User: The target is the CRISPR-associated endoribonuclease Cas2 from Desulfurobacterium atlanticum: MKFKFSKRINNYVVIYDILSDKRRGWISAANRRRTKVSRILMEYGVRTQKSVFEIEINTQKDFNRLIRSLQKIMTKDDKIYIYPIDSKSLKRVRKLGSMIEYDFFF

The starting binder is a nanobody: QVQLVETGGGLVQPGGSLKLSCAASGSISRFFLMGWYRQAPGKQRELVATMARDGDTYSEDSVKGRFTISRDNAKNTVYLQMNSLKPEDTAVYYCNAVRLDGILELYWGQGTQVTVSS

Modelled complex:
Amino acid sequence: MKFKFSKRINNYVVIYDILSDKRRGWISAANRRRTKVSRILMEYGVRTQKSVFEIEINTQKDFNRLIRSLQKIMTKDDKIYIYPIDSKSLKRVRKLGSMIEYDFFF
Amino acid sequence: QVQLVETGGGLVQPGGSLKLSCAASGSISRFFLMGWYRQAPGKQRELVATMARDGDTYSEDSVKGRFTISRDNAKNTVYLQMNSLKPEDTAVYYCNAVRLDGILELYWGQGTQVTVSS
């Protein structure tokens, strides 16, 4: 066996950077991709910063579906980081600075 | 370093069959997803079918029941069996792999032409 059984992690922090390439011409195309990424992630959780989401996914099928949805949108220059985080560690997150209502961002 | 090489494209009559192969330069067990996209002239690239590392498969509605994705881990190869081909299936077919090791990374082959014409 490649590793011991562990509890399935259901919580993730997703961080993305959608790149505009001048030679590919379109800042608005990058903005459309950012909007599509955020809409997908909102199905599973909440935005905590401009390009950061905390999500919960309870089944492997739903996780596969998330990745399929993201790959359809991404270009080779886009970066999406998906950090598994157990719920205990998520509750221990320390936040510095003013809280911003991210409901105004797409 | 990842290389994906598609083979098996060609010219076929409507109703015919083709089997595409995508050979990876290393173990395919490292990929979260492998699969196939296609791009017809003048159209955007679209997803056709994928297989997850756990064996879960997905196919777009337009190919469900006609196309079957499979793999051979020992040969580091993913296959697309295409049956009951239609002229609208004409496209360049691209192998795609997704690595997910903290970062979601996409890898693409160079494509193989499939032409369905009477």

Where do they meet?

Expert: The nanobody covers a helical stretch of the target from Q60 to K72, the loop residue M74 and a strand from K79 to Y83. Numbering runs sequentially along each chain, without an antibody scheme. All structures here are generated by a model, and effects on binding are predicted by scoring them, not measured. Each variant is compared with the template, the best design so far.

User: Binder F32 in CDR1 rests on target F63, N64 and I67, and L106 in CDR3 on Q71 and M74. What do F32L and L106M do together?

Expert: The variant is predicted to bind more weakly. M106 keeps the same partners, but L32 only grazes target F63 and I67. Leucine may be too small to replace the ring, though neither mutation is tested alone.

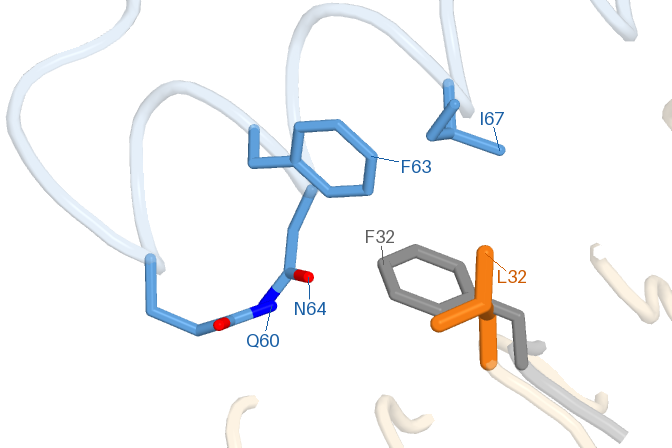
F32L near target F63, N64 and I67, with the old side chain gray, the new one orange and target residues blue. Throughout, dashed lines are the polar contacts of just the one model drawn; the text goes by what most predictions agree on, which may be fewer bonds.

User: Binder L104 in CDR3 nestles among target I67, L70, M74 and I80, and its backbone hydrogen-bonds to I80. What about L104E?

Expert: It scores far below the template, and no reliable pose emerges. Burying a charged carboxylate among hydrophobic side chains is probably too costly.

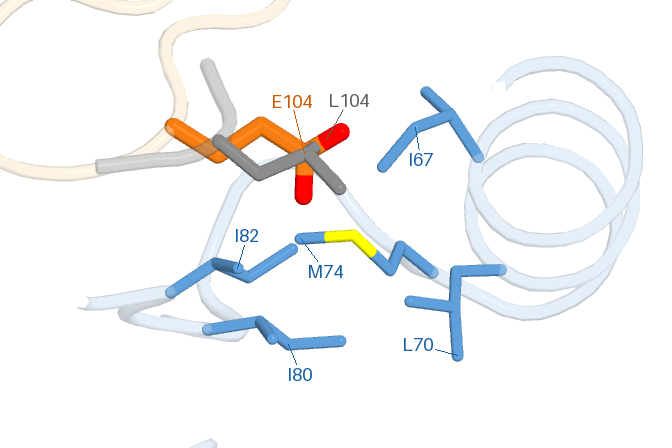
L104E laid onto the template's pose, among target I67, L70, M74 and I80.

User: Binder L33 in CDR1 lies against target I67 and R68. Suppose L33E joins F32Y and L104P?

Expert: Predicted binding is much weaker, with no dependable placement. Proline lacks the backbone NH used in strand pairing, and E33 would bring charge near target I67. Either could contribute, as could Y32.

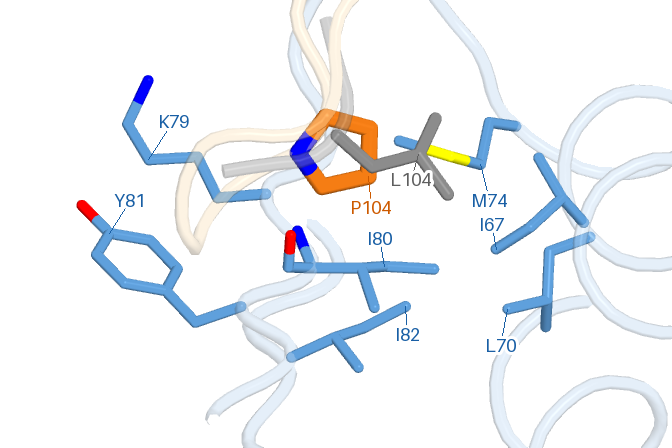
L104P laid onto the template's pose, near target I67, L70, M74 and I80.

User: Binder G102 in CDR3 makes a backbone hydrogen bond with target I82. How does G102I fare with L33Y and L104M?

Expert: This variant falls far below the template, and its pose is uncertain. Methionine keeps position 104 hydrophobic, but branched isoleucine may restrict the loop where glycine allowed freedom. The individual effects cannot be separated.

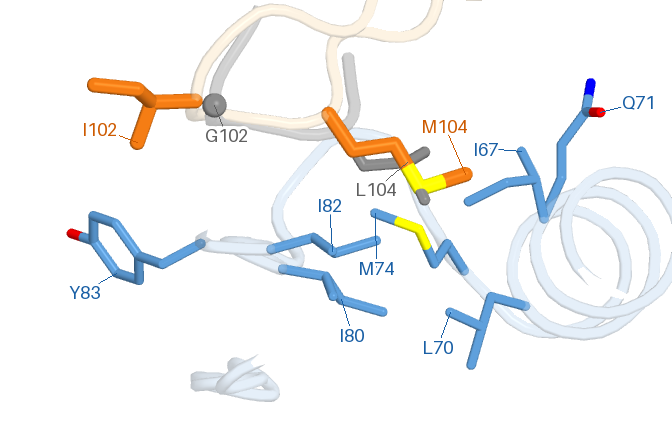
L104M and G102I near target I67, L70, M74, I80 and I82.

User: Binder V98 in CDR3 touches target Q71. What happens with V98N and L104W?

Expert: The pair is predicted to bind much more weakly, without a trustworthy pose. Tryptophan may overfill the space leucine occupies, while asparagine makes a nonpolar contact polar.

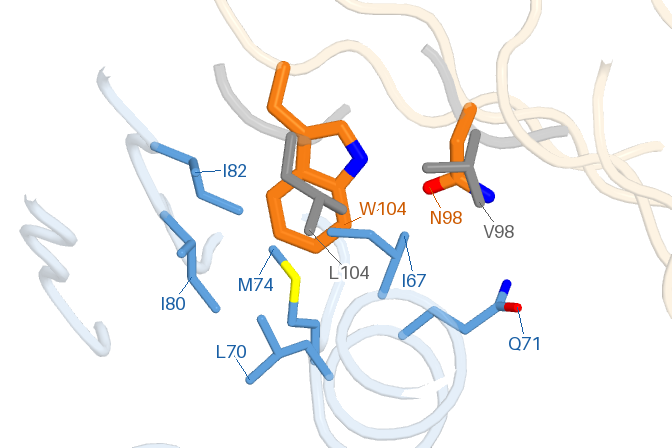
L104W and V98N laid onto the template's pose, near target I67, L70, Q71 and M74.

User: Binder F31 in CDR1 has no consistent contact with the target. And F31L?

Expert: It scores above the template and replaces it. L31 makes no consistent contact either, and binder L100 loses touch with target I67, so the contacts do not explain the gain.

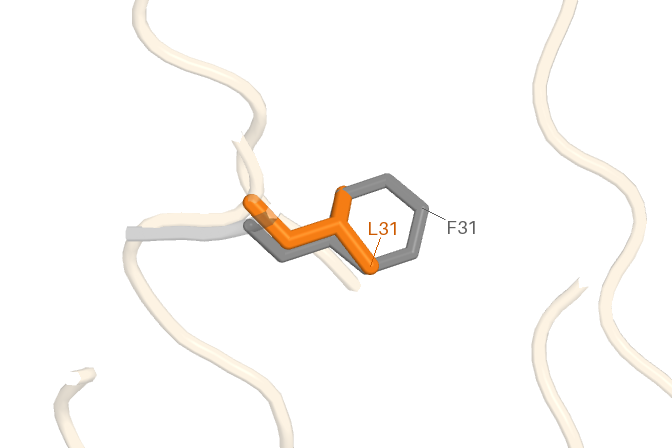
F31L, with no target residue close enough to draw.

User: In binder CDR2, T50 hydrogen-bonds to target R68, and Y58 leans on it. What about T50V and Y58R, with L33M?

Expert: Binding is predicted to be far weaker, and the model cannot settle on a pose. Valine removes the hydrogen-bonding hydroxyl, and R58 would put a positive charge beside target R68, a plausible source of repulsion.

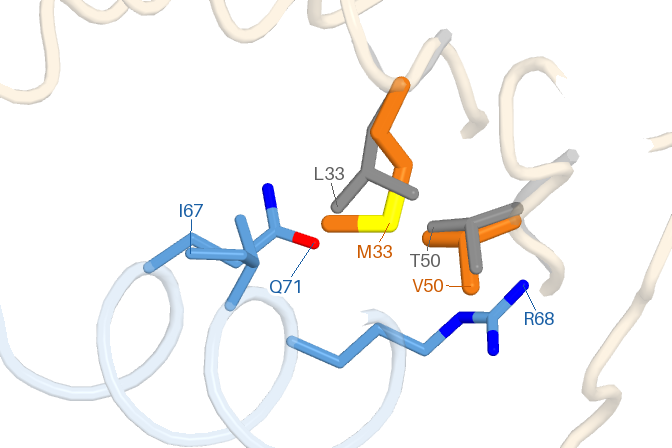
L33M and T50V laid onto the template's pose, near target I67, R68 and Q71.

User: Binder I103 in CDR3 lies on target K79 and Y81. What if I103L is paired with Y58H, beside target R68?

Expert: The variant is predicted to bind more tightly, and both mutations join F31L in the template. H58 still meets target R68, and L103 still covers K79 and Y81. With the same partners, a subtly better fit is possible, but neither mutation can take the credit alone.

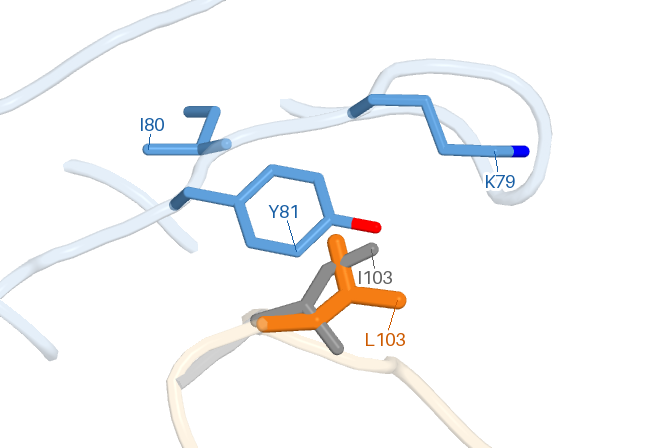
I103L beside target K79, I80 and Y81.

User: Binder R30 in CDR1 has no lasting target contact. How does R30S do with L33M, by target I67 and R68, and L106Q, by Q71 and M74?

Expert: It scores about level with the template, which stays. M33 additionally reaches target N64. Q106 hydrogen-bonds to the side chain and backbone of target Q71 but leaves M74, so polar gains may merely offset lost hydrophobic packing.

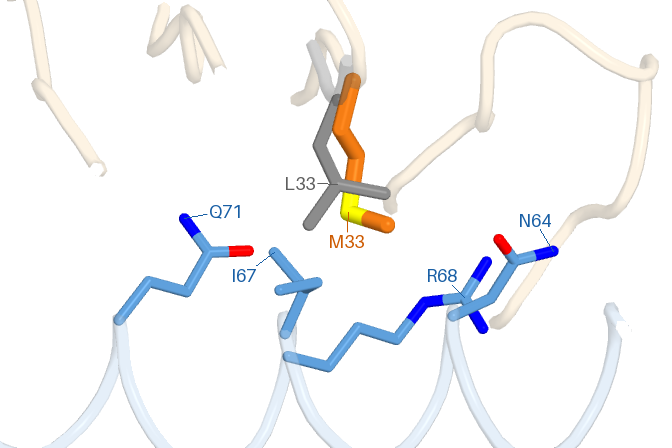
L33M near target N64, I67, R68 and Q71.

User: What about T50Y, replacing the binder's hydroxyl partner for target R68, with L103M over K79 and Y81?

Expert: The score drops far below the template's, and no convincing pose appears. Tyrosine is much larger than threonine and may crowd target R68, although M103 could share the blame.

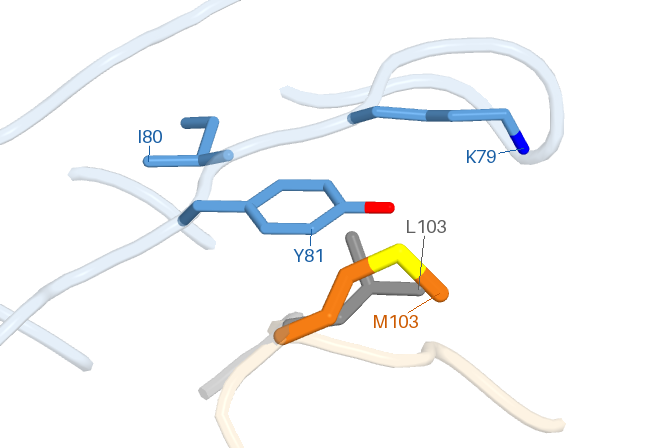
L103M beside target K79, I80 and Y81.

User: Binder R53 in CDR2 makes no regular target contact. Suppose R53S comes with L106Q and with G102P, at the backbone link to target I82?

Expert: That combination is predicted to bind much more weakly. Its placement is unreliable, so no contacts can explain the loss. L106Q has already appeared in a neutral variant, which suggests the other mutations or the combination itself.

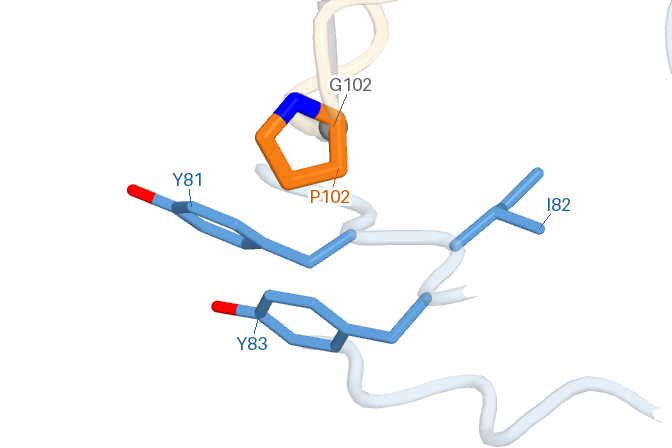
G102P near target Y81, I82 and Y83.

User: Binder T57 in CDR2 just brushes target R68. How does T57V fare with L33Y and G102P?

Expert: The variant scores below the template, and the pose shifts. P102 keeps the backbone bond to target I82 and adds packing on Y83. Y33 meets I67 and R68, but binder T50 and D56 lose their polar bonds to R68, and V57 loses touch. The bulky tyrosine may be displacing CDR2.

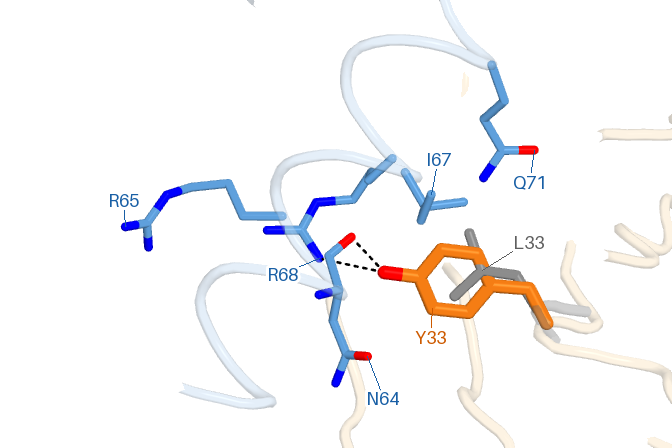
L33Y near target N64, I67, R68 and Q71.

User: Binder D54 and D56 in CDR2 hydrogen-bond to target N64, and D56 also forms a salt bridge with R68. What do D54H, D56Q and L106M do?

Expert: Predicted binding weakens greatly, with no credible pose. Two negative charges disappear opposite a helix rich in lysine and arginine, a likely cost, though M106 may contribute.

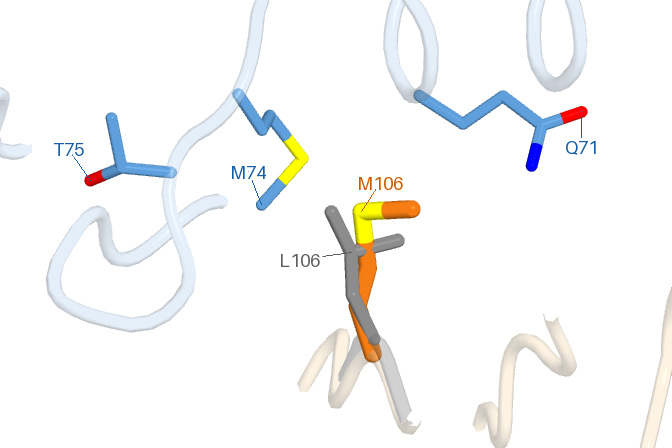
L106M laid onto the template's pose, near target Q71, M74 and T75.

User: Binder M51 in CDR2 only skims target R68. What about M51I?

Expert: The score is essentially unchanged, and the template stays. I51 is equally marginal, so this hydrophobic swap probably matters little to the interface.

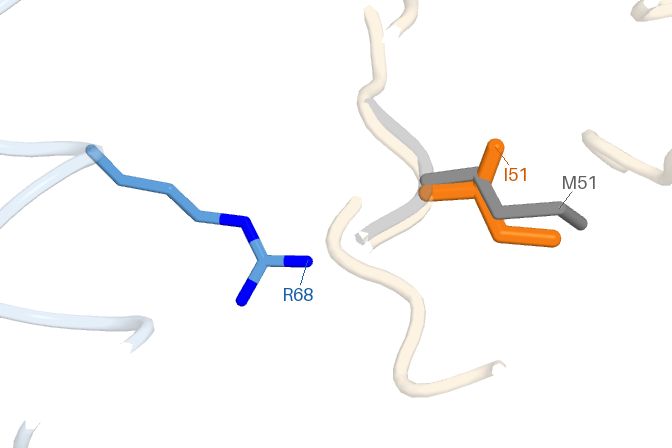
M51I near target R68.

User: Binder M34 in CDR1 makes no persistent target contact. What if M34V accompanies L106Q and H58Y, which restores tyrosine against target R68?

Expert: It is predicted to bind about as tightly as the template and is not kept. Q106 again hydrogen-bonds to target Q71, as does binder Y37, while T50 and D56 lose hydrogen bonds to R68. Gains and losses may cancel.

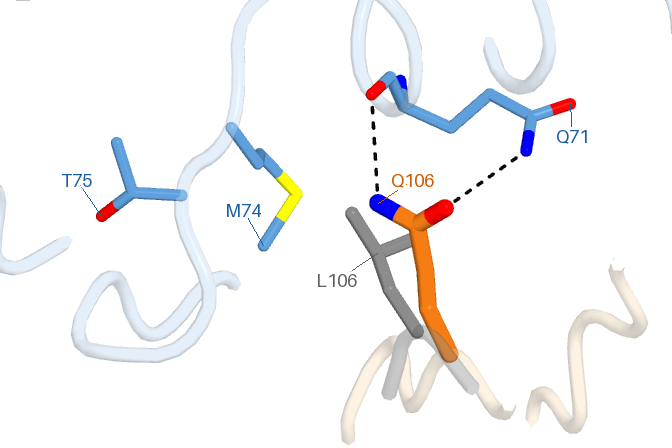
L106Q near target Q71, M74 and T75.

User: And the same H58Y and L106Q with L33I, where leucine touches target I67 and R68?

Expert: That scores far below the template. I33 keeps target I67 but loses R68, while Y58 and Q106 behave as before. The comparison points toward L33I, perhaps because branching near the backbone fits poorly, although M34V is also absent here.

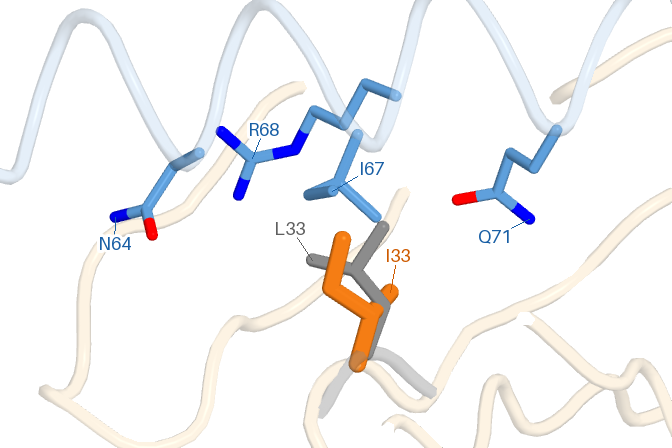
L33I near target N64, I67, R68 and Q71.

User: What does L104F alone do among target I67, L70, M74 and I80?

Expert: It is predicted to bind far more weakly. F104 retains the backbone bond to target I80 and the packing on L70, M74 and I80, but trades I67 for Q71. Hydrophobicity alone seems insufficient, and the pocket probably prefers leucine's shape.

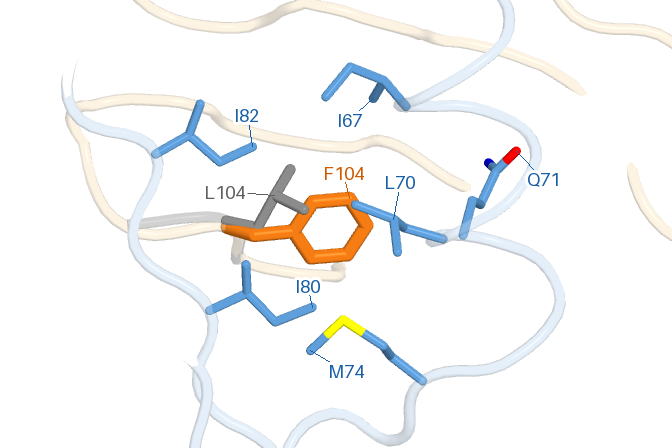
L104F among target I67, L70, Q71, M74 and I80.

User: Binder N96 in CDR3 hydrogen-bonds to target Q71. How about N96L?

Expert: It lands far below the template in score. L96 has no stable target contact, the pose moves, and the salt bridge from binder framework E60 to target K72 is among the losses. Leucine cannot replace the amide's hydrogen bond, which likely helps position the nanobody.

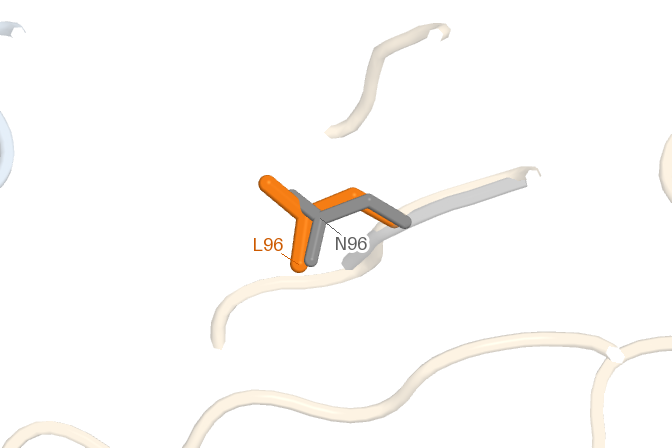
N96L with the old binder laid onto the new pose, and no target residue close enough to draw.

User: What about R30S, away from the target, with L33M by target I67 and R68 and G102P by I82?

Expert: The variant is predicted to bind more tightly and becomes the template. P102 packs on target Y83 and keeps the backbone bond to I82, presumably through its carbonyl. M33 now touches N64 instead. Binder Y37 hydrogen-bonds to Q71, and L47 and T50 pack on R68, which loses its polar bonds to T50 and D56.

R30S and L33M were neutral alongside L106Q, so proline may help through its added packing and a stiffer loop. It also appears in two poorer variants, however, so any benefit seems to depend on context.

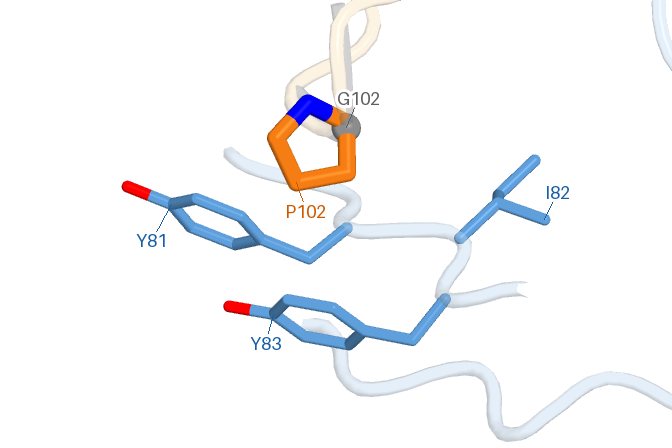
G102P against target Y81, I82 and Y83.

User: Which design is best overall?

Expert: That one, carrying R30S, F31L, L33M, Y58H, G102P and I103L. It scores far above the starting nanobody, with a confidently predicted interface.

Its sequence is: QVQLVETGGGLVQPGGSLKLSCAASGSISSLFMMGWYRQAPGKQRELVATMARDGDTHSEDSVKGRFTISRDNAKNTVYLQMNSLKPEDTAVYYCNAVRLDPLLELYWGQGTQVTVSS

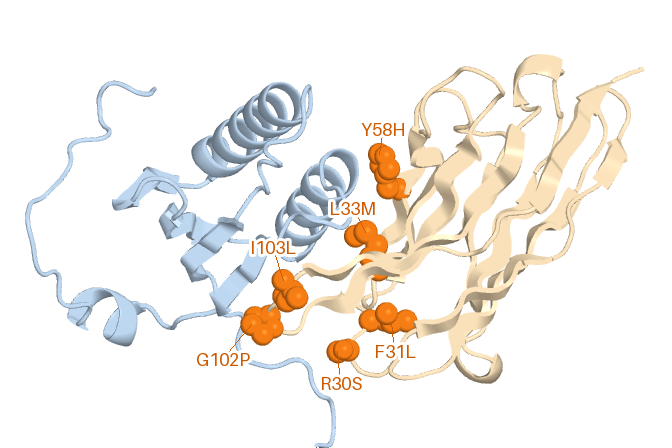
The final complex, with the target pale blue, the binder pale orange and side chains that differ from the start as orange spheres.

User: What does this target want from a binder?

Expert: The predictions favor a CDR3 that pairs backbone to backbone with target I80 and I82 and places L104 against I67, L70 and M74. Around it, nonpolar binder residues cover the target: P102 on Y83, L103 on K79 and Y81, L100 on F63 and I82, and F32 on F63 and I67.

Along the helix, they favor an amide at binder position 96 for target Q71, and acidic residues at 54, 56 and 60 facing target N64, K61 and K72. Target R68 can be met by packing from binder L47, T50 and H58, without a salt bridge. Position 33 accommodates leucine or methionine, and 106 leucine or, in some combinations, glutamine.

The clearest things to avoid are charge or an aromatic ring at 104 and leucine at 96. With less certainty, since these mutations came in groups, the predictions also disfavor isoleucine or tyrosine at 33, bulk at 50, positive charge at 58 and removal of the CDR2 aspartates.